# Side-chain swaps in a nanobody designed against a DUF2218 protein

The target is a DUF2218 domain-containing protein from *Catenulispora*.

Target sequence: MPTAEGHVPTDRASRYLQQLCSHASRMRHVGIGIGHAAHRGPSVEATSDSTGRITRGSARCDLTASPTALVLHVTADDEEQLRALQEAVTRTLERAGRRDGLKVVWE

Starting nanobody, numbered sequentially along the chain: QVQLQESGGGLVQPGGSLRLSCAASGFISEILMMRWYRQAPGEEREFVAFILFRKNSTNYADSVKGRFTISRDNGKNTLYLQMNSLKPEDTAVYFCVAFLRVPSLSWGQGTQVTVSS

Co-folded model of the target and the binder:
Amino acid sequence: MPTAEGHVPTDRASRYLQQLCSHASRMRHVGIGIGHAAHRGPSVEATSDSTGRITRGSARCDLTASPTALVLHVTADDEEQLRALQEAVTRTLERAGRRDGLKVVWE
Amino acid sequence: QVQLQESGGGLVQPGGSLRLSCAASGFISEILMMRWYRQAPGEEREFVAFILFRKNSTNYADSVKGRFTISRDNGKNTLYLQMNSLKPEDTAVYFCVAFLRVPSLSWGQGTQVTVSS
Repeated sequence: MPTAEGHVPTDRASRYLQQLCSHASRMRHVGIGIGHAAHRGPSVEATSDSTGRITRGSARCDLTASPTALVLHVTADDEEQLRALQEAVTRTLERAGRRDGLKVVWE
Repeated sequence: QVQLQESGGGLVQPGGSLRLSCAASGFISEILMMRWYRQAPGEEREFVAFILFRKNSTNYADSVKGRFTISRDNGKNTLYLQMNSLKPEDTAVYFCVAFLRVPSLSWGQGTQVTVSS
């Protein structure tokens, strides 16, 4: 099962966790409004100020906020779905954190 | 732990140049990334530039791109910010910060840059 681990160096990890989870939740609501539980954007199993989970198809991103980084752990059934979720999370975080110079560093 | 000490700030006329230094000491092999921020009075801090230590890859805020260059001295523990074509809006306290592979970060105390006639 393909996996990836990413780190986002920041002292604002909880803020960006919440922003990412809110963005993912809004994308799901757009899909729900039309097709209701159709093929849709991500879903969120959130959780606390410091933990969250975003699911998109077979791919899942587990989020952990620490005082110095947001930690991302992605799993999926195949490399294509893994890469797709990695890219989506990267774009969202780097856009939201542009003023902070946010950079996702994948291992 | 890593300690950071900034230097090189000062008063300069518009169009001038300054070179900021950030000397790092301590467990420097643990540094993943170093970043420059700036903050003007009454404003939120603003990202300026970062460098990833492993790849030496760099990035810049749009407001400084083409005018500022971040670099580090190979084999030495000093981060630089070369600031050219300075404008009054570049006036701020400039901070360096190091993000370590272990869950830790270190801030410098800041150095003042003032661009004024």

All structures and binding effects described here are computed predictions rather than experimental measurements.

## 1. P103S

The CDR3 swap P103S is predicted to be tolerated, leaving binding essentially unchanged. Pro103 only grazes target Thr68, whereas Ser103 hydrogen-bonds to it through the backbone. The added bond brings no net benefit, and the starting nanobody remains the reference, the best design so far.

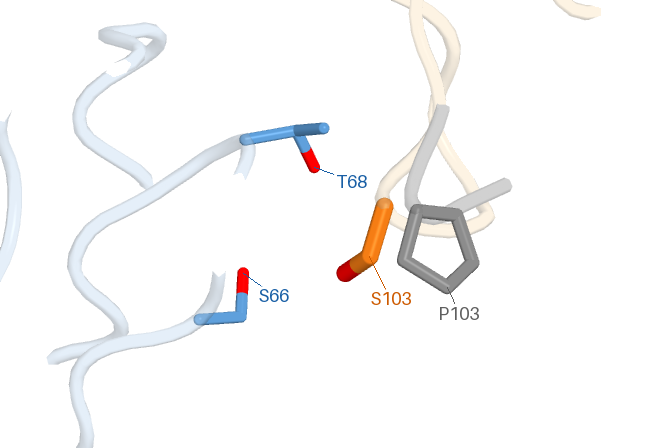
P103S near target Ser66 and Thr68, with the old side chain in gray, the new one in orange and target residues in blue. Throughout, dashed lines are the polar contacts of just the one model drawn; a bond that most other predictions lack is treated as absent in the text.

## 2. F99I

F99I, also in CDR3, is predicted to be severely damaging. Phe99 rests against Pro9 and Thr10 of the target, and with isoleucine there is no reliable model of the complex. A flat ring probably covers this surface in a way that a shorter, branched side chain cannot. Phe99 stays.

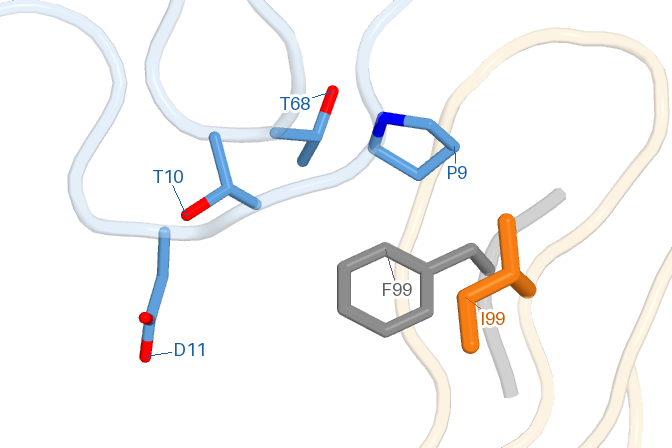
F99I beside target Pro9, Thr10, Asp11 and Thr68.

## 3. E30N, F53W and F99Y

Together, E30N, F53W and F99Y are predicted to be advantageous, and this design becomes the reference. Tyr99 keeps the ring's contacts with target Pro9 and Thr10 while adding a hydroxyl. Binder positions 30 (CDR1) and 53 (CDR2) have no consistent target contact before or after. The contacts therefore leave the gain unexplained, and no single swap can be credited.

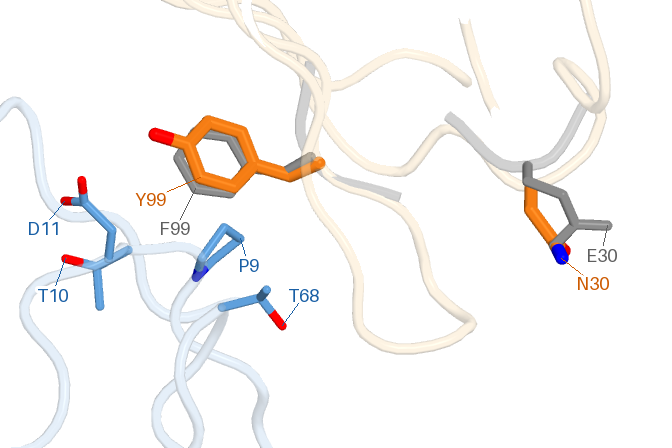
F99Y and E30N, with target Pro9, Thr10, Asp11 and Thr68.

## 4. L52F and Y99F

With L52F and Y99F, the nanobody is predicted to bind much more weakly, so neither swap is kept. Phe52 retains leucine's contact with target Lys103 and also reaches target Val105, while Phe99 packs as tyrosine does. However, binder Met33 leaves target Lys103, and binder Arg101 loses its salt bridge to target Glu107. A bulkier residue 52 may disturb the fit, although the missing hydroxyl could also matter.

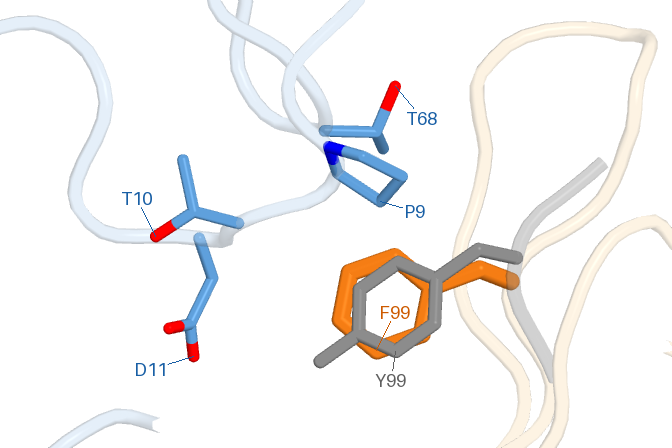
Y99F next to target Pro9, Thr10, Asp11 and Thr68.

## 5. F50Q and P103L

The pair F50Q and P103L is predicted to be damaging. In CDR2, Phe50 lies against Gly101 and Lys103 in a target loop, and glutamine exchanges that packing for a hydrogen bond to the glycine's backbone. Binder Met33 and Leu52 also lose contact with the lysine. Leu103 gains a backbone hydrogen bond to target Thr68 and packs against target Val71, apparently too little to compensate. The reference stands.

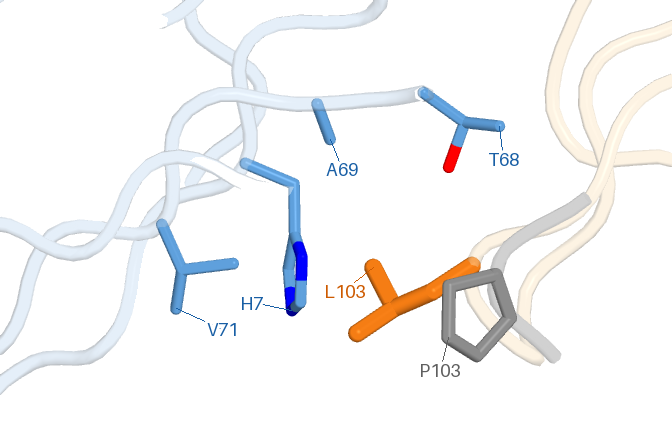
P103L among target His7, Thr68, Ala69 and Val71.

## 6. F50L and L52F

The design carrying F50L and L52F is predicted to bind far more weakly and is set aside. Both new residues still touch target Lys103, but Leu50 no longer covers target Gly101. Binder Met33 loses the lysine and binder Asp62 its salt bridge to target Arg98, despite new framework contacts with target Arg99 and Asp100. A ring at position 52 seems no substitute for one at 50.

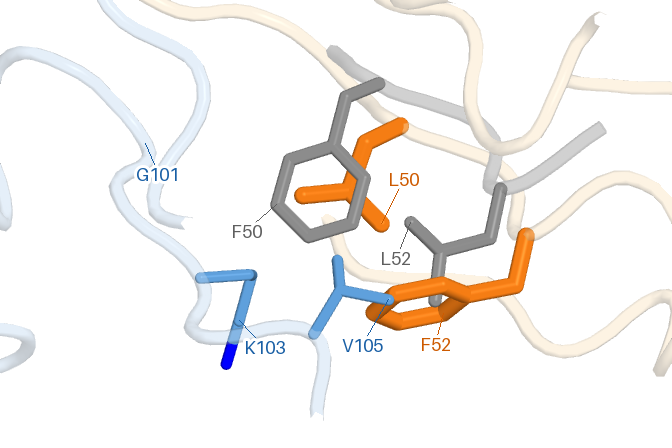
F50L and L52F facing target Gly101, Lys103 and Val105.

## 7. F50Y

F50Y is predicted to be tolerated, with no appreciable change, so the reference keeps Phe50. Tyrosine packs against target Gly101 and Lys103 just as phenylalanine does. This suggests that the shared ring does the work and the hydroxyl adds little.

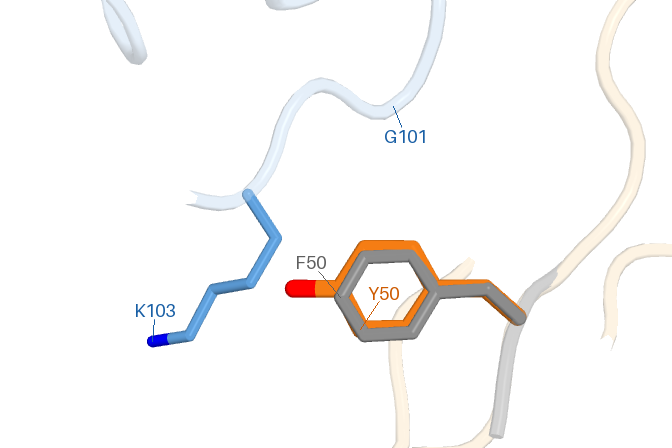
F50Y alongside target Gly101 and Lys103.

## 8. R101K and L105W

Combining R101K and L105W in CDR3 is predicted to be highly damaging, and both are dropped. Binder Arg101 forms a salt bridge with target Glu107, whereas the shorter lysine only brushes target His7 and Glu107, so charge alone may not suffice. Binder Leu105 touches target Asp11 and Thr68. Tryptophan trades the aspartate for target Pro9 and hydrogen-bonds to the threonine's backbone. Binder Arg35 meanwhile loses its bond to that proline, possibly through crowding.

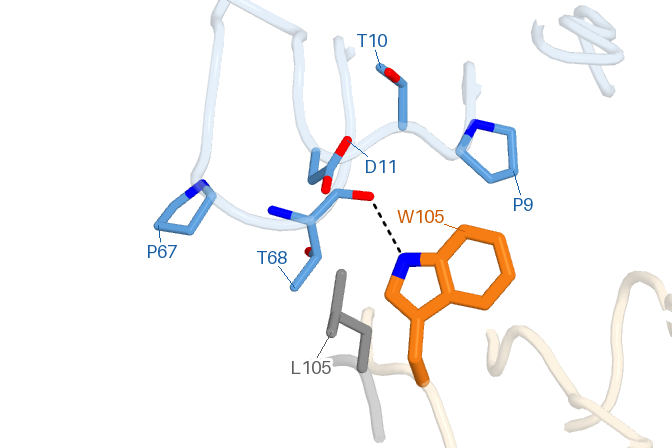
L105W with target Pro9, Thr10, Asp11, Pro67 and Thr68.

## 9. N56G and S57E

After the CDR2 swaps N56G and S57E, the nanobody is predicted to bind more tightly and becomes the reference. Neither original residue engages the target steadily, and nor does Gly56, but Glu57 forms a salt bridge with target Lys103. Giving a charged partner to a lysine already flanked by nonpolar binder residues plausibly explains the gain, though glycine's flexibility may contribute.

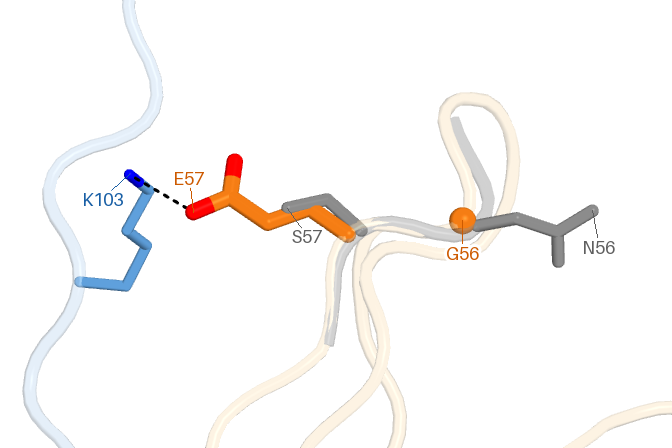
S57E and N56G, with target Lys103.

## 10. F50P

F50P is predicted to be strongly damaging and is not retained. Proline scarcely reaches target Gly101 and Lys103, both of which phenylalanine covers. Lost packing is the likely cause, perhaps compounded by proline's constraint on the backbone.

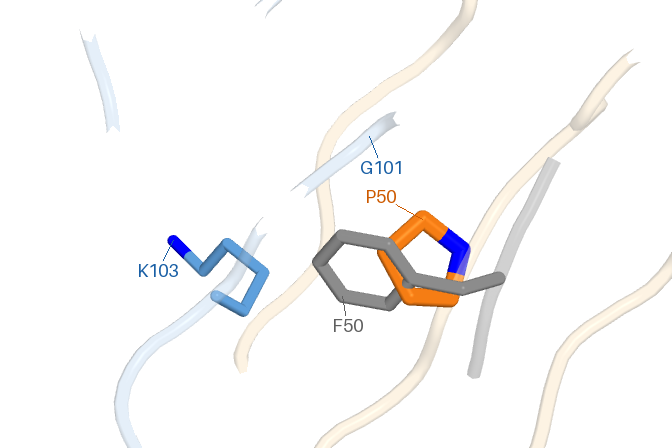
F50P opposite target Gly101 and Lys103.

## 11. R35Y, L52T and S104A

A nanobody with R35Y, L52T and S104A is predicted to bind much more weakly. Arg35 in CDR1 hydrogen-bonds to the target backbone at Pro9 and Gly101, whereas tyrosine merely packs against the proline. Thr52 preserves contact with target Lys103, but the backbone bonds from binder positions 103 and 104 to target Thr68 disappear. Losing polar anchors in separate regions probably accounts for the decline, and the reference is unchanged.

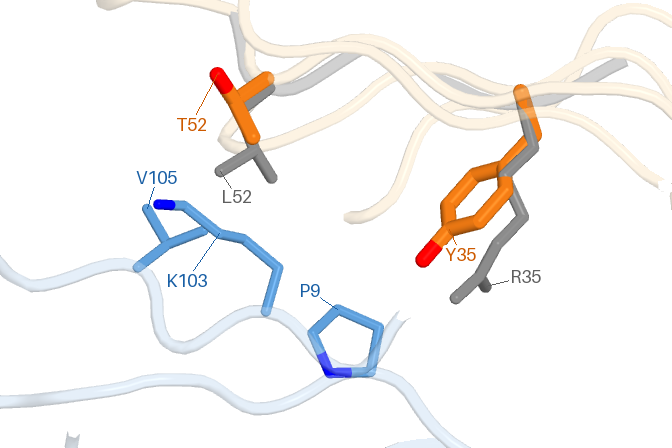
R35Y and L52T near target Pro9, Lys103 and Val105, with the old binder superimposed on the new pose.

## 12. R54K

The conservative swap R54K is predicted to be tolerated, with a neutral effect. Neither side chain at this CDR2 position makes a lasting target contact in this comparison, which fits the result. Arg54 remains in the reference.

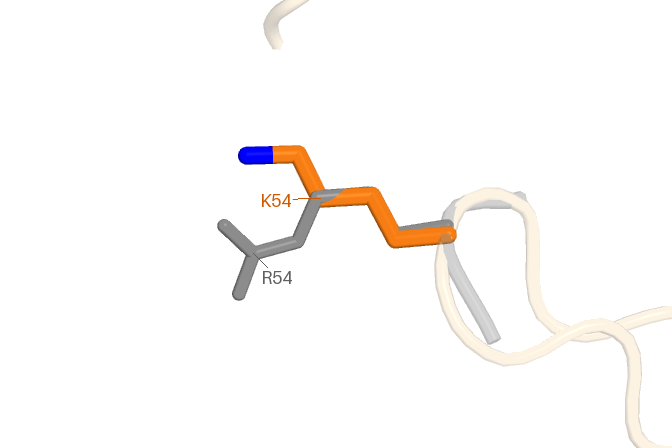
R54K, with no target residue near enough to be drawn.

## 13. Y99K

On its own, Y99K is predicted to be severely damaging. Tyr99 packs against target Pro9 and Thr10, while the lysine variant cannot be placed on the target with confidence. As with isoleucine, removal of the aromatic face is the likely problem, here with the possible added cost of burying a charge. Tyr99 is kept.

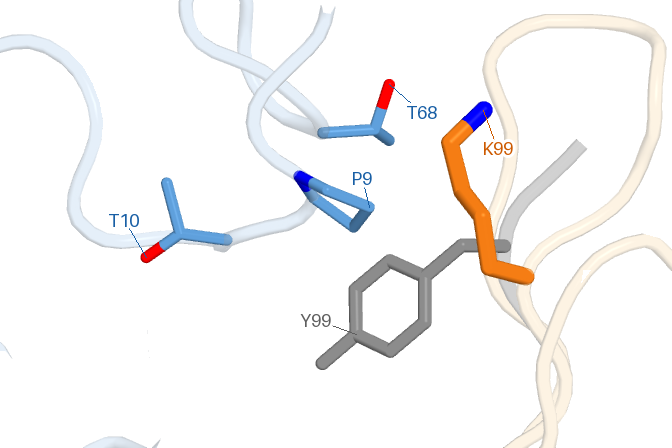
Y99K by target Pro9, Thr10 and Thr68.

## 14. L32F, F50L and L105F

L32F, F50L and L105F yield a design that is predicted to bind far more weakly and is discarded. Binder residue 32 shifts from target Val105 to Pro9, and Phe105 adds target Thr10 and Asp11 to leucine's contact with Thr68. Leu50 hardly meets target Gly101 and Lys103, and binder Leu52 loses the lysine too. Poorer packing at position 50 echoes earlier designs, although either new ring may share responsibility.

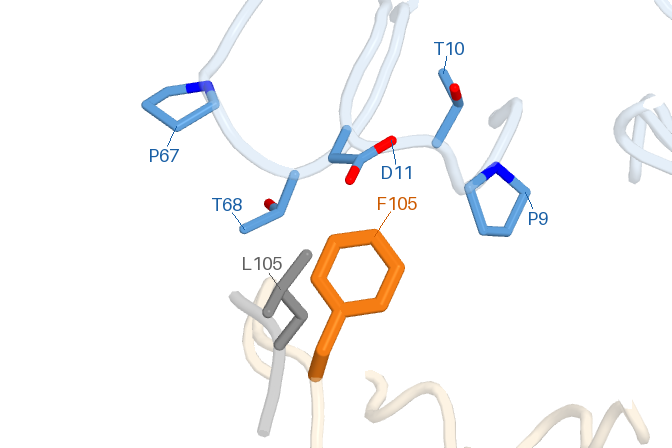
L105F beside target Pro9, Thr10, Asp11, Pro67 and Thr68.

## 15. L32I, R35V and L52K

The combination of L32I, R35V and L52K is predicted to be very damaging, and none is carried forward. In the reference, Leu32 touches target Val105, Arg35 bonds to the target backbone and Leu52 lies against target Lys103. The variant gives no dependable bound structure. Valine cannot reproduce arginine's hydrogen bonds, and Lys52 might repel the target lysine, but these explanations rest on chemistry alone.

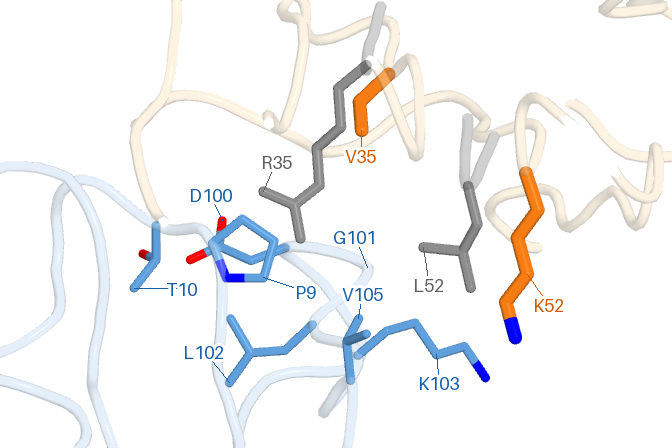
R35V and L52K, with target residues including Pro9, Gly101 and Lys103.

## 16. L105A

L105A is predicted to be advantageous and enters the reference. Alanine maintains leucine's contact with target Thr68. Elsewhere, binder Arg101 gains a salt bridge to target Glu5, and binder Arg45 no longer sits near the like charge of target Arg12, although binder Tyr99 loses target Thr10. The smaller side chain may let the nanobody settle into a position with better charge pairing.

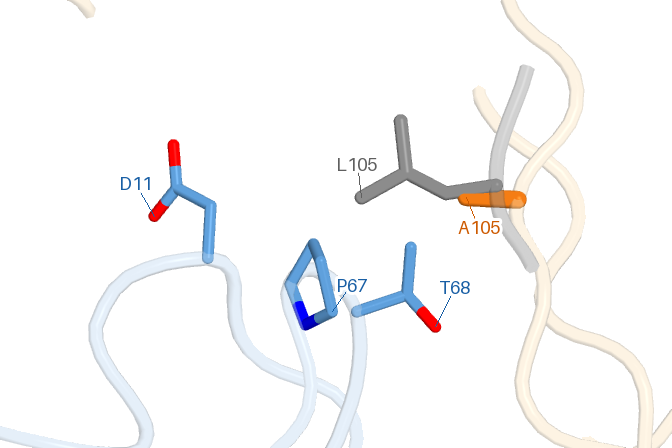
L105A near target Asp11, Pro67 and Thr68.

## 17. L32F, R101Q and P103V

With L32F, R101Q and P103V, the design is predicted to bind much more weakly, so the reference holds. Binder Arg101 forms salt bridges with target Glu5 and Glu107, and meets target His7 through packing and a backbone hydrogen bond. Glutamine sustains none of these. Phe32 exchanges target His7 for Pro9, while Val103 keeps the backbone bond to target Thr68. The lost arginine is the likeliest cause, though its effect is not isolated.

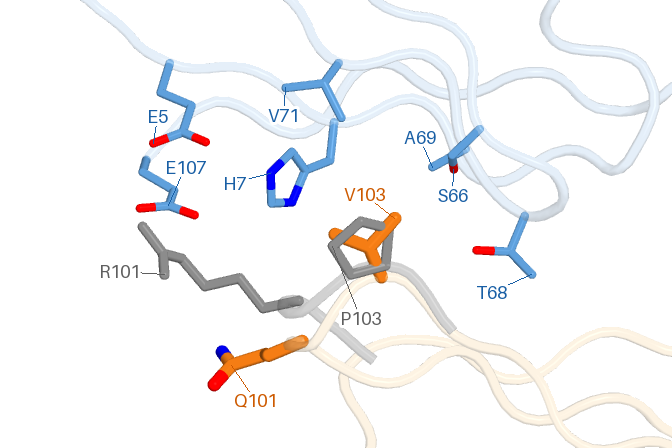
P103V and R101Q, with target residues including Glu5, His7, Thr68 and Glu107.

## 18. L32R, Y99Q and A105D

Introducing L32R, Y99Q and A105D is predicted to be severely damaging, and all three are rejected. In the reference, Leu32 packs against target His7 and Val105, Tyr99 against target Pro9 and Ala105 against target Thr68. No convincing complex emerges for the variant, plausibly because charged or polar groups replace each of these packing surfaces.

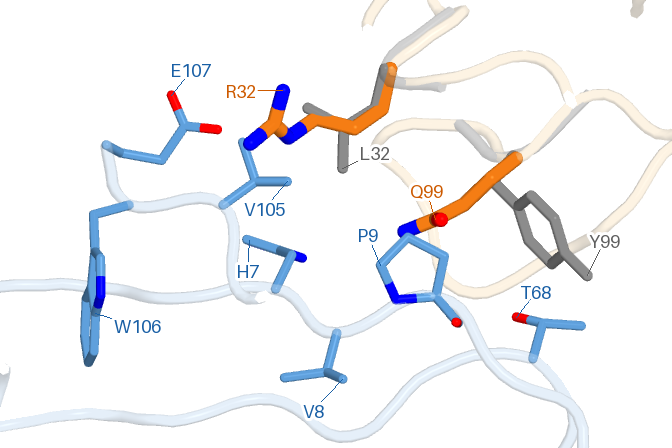
L32R and Y99Q overlaid on the earlier design's pose, with target residues including His7, Pro9, Thr68 and Val105.

## 19. L32I, Y99D and S104T

The design with L32I, Y99D and S104T is predicted to bind far more weakly and is not adopted. Each new residue keeps its predecessor's target partners: His7 and Val105 for Ile32, Pro9 for Asp99 and Thr68 for Thr104. Binder Arg35, however, loses its hydrogen bonds to target Pro9 and Gly101. Aspartate offers less surface than a ring and might also draw that arginine away from the target.

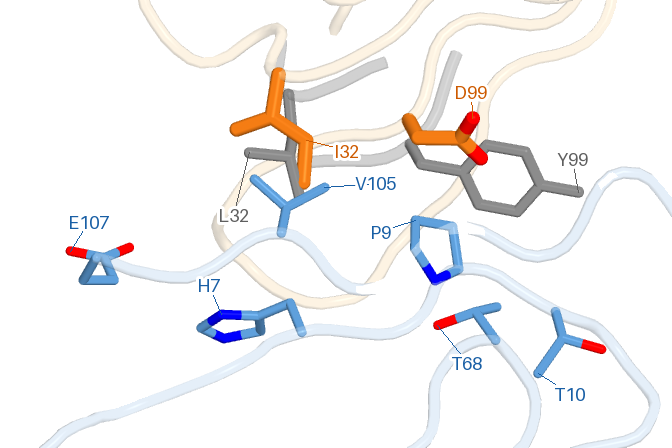
L32I and Y99D, with target residues including His7, Pro9, Thr10 and Val105.

## What the target asks of a binder

Design 16 is the best overall. It carries E30N, F53W, N56G, S57E, F99Y and L105A, has a confidently modelled interface, and is predicted to bind much more tightly than the starting nanobody.

Final sequence: QVQLQESGGGLVQPGGSLRLSCAASGFISNILMMRWYRQAPGEEREFVAFILWRKGETNYADSVKGRFTISRDNGKNTLYLQMNSLKPEDTAVYFCVAYLRVPSASWGQGTQVTVSS

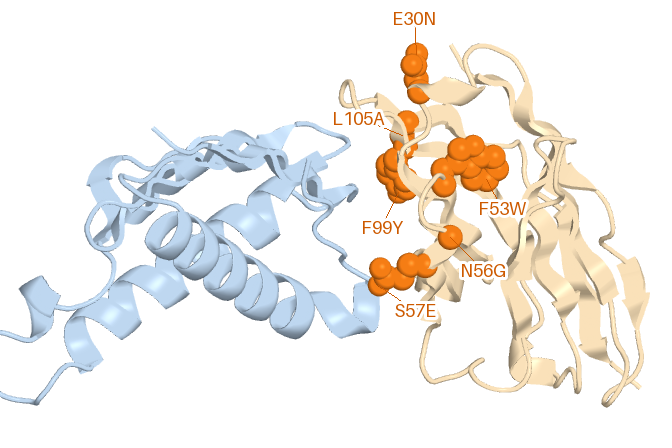
The final complex, with the target in pale blue, the binder in pale orange and side chains that differ from the start as orange spheres.

The predictions favor aromatic rings at binder position 99, against target Pro9, and at position 50, against target Gly101 and Lys103. Binder Met33 and Leu52 also pack around that lysine, with Glu57 supplying an opposite charge. Arginine appears preferred at binder position 35, for bonding to the target backbone, and at 101, for pairing with target Glu5 and Glu107, although the evidence for both comes from combined swaps.

Near target Thr68, the models favor a small alanine at binder position 105, next to backbone hydrogen bonds from positions 103 and 104. Framework residues Glu44, Arg45 and Asp62 add salt bridges to target Arg12, Asp11 and Arg98, respectively, whose importance is untested.

The clearest thing to avoid is losing the aromatic ring at binder position 50 or 99. Designs that replace binder Leu32, Leu52, Arg35 or Arg101, or put a large ring or aspartate at position 105, are also predicted to bind much more weakly, though always alongside other swaps. Overall, the predictions favor preserving the existing packing and backbone bonds while improving the charge pairing around them.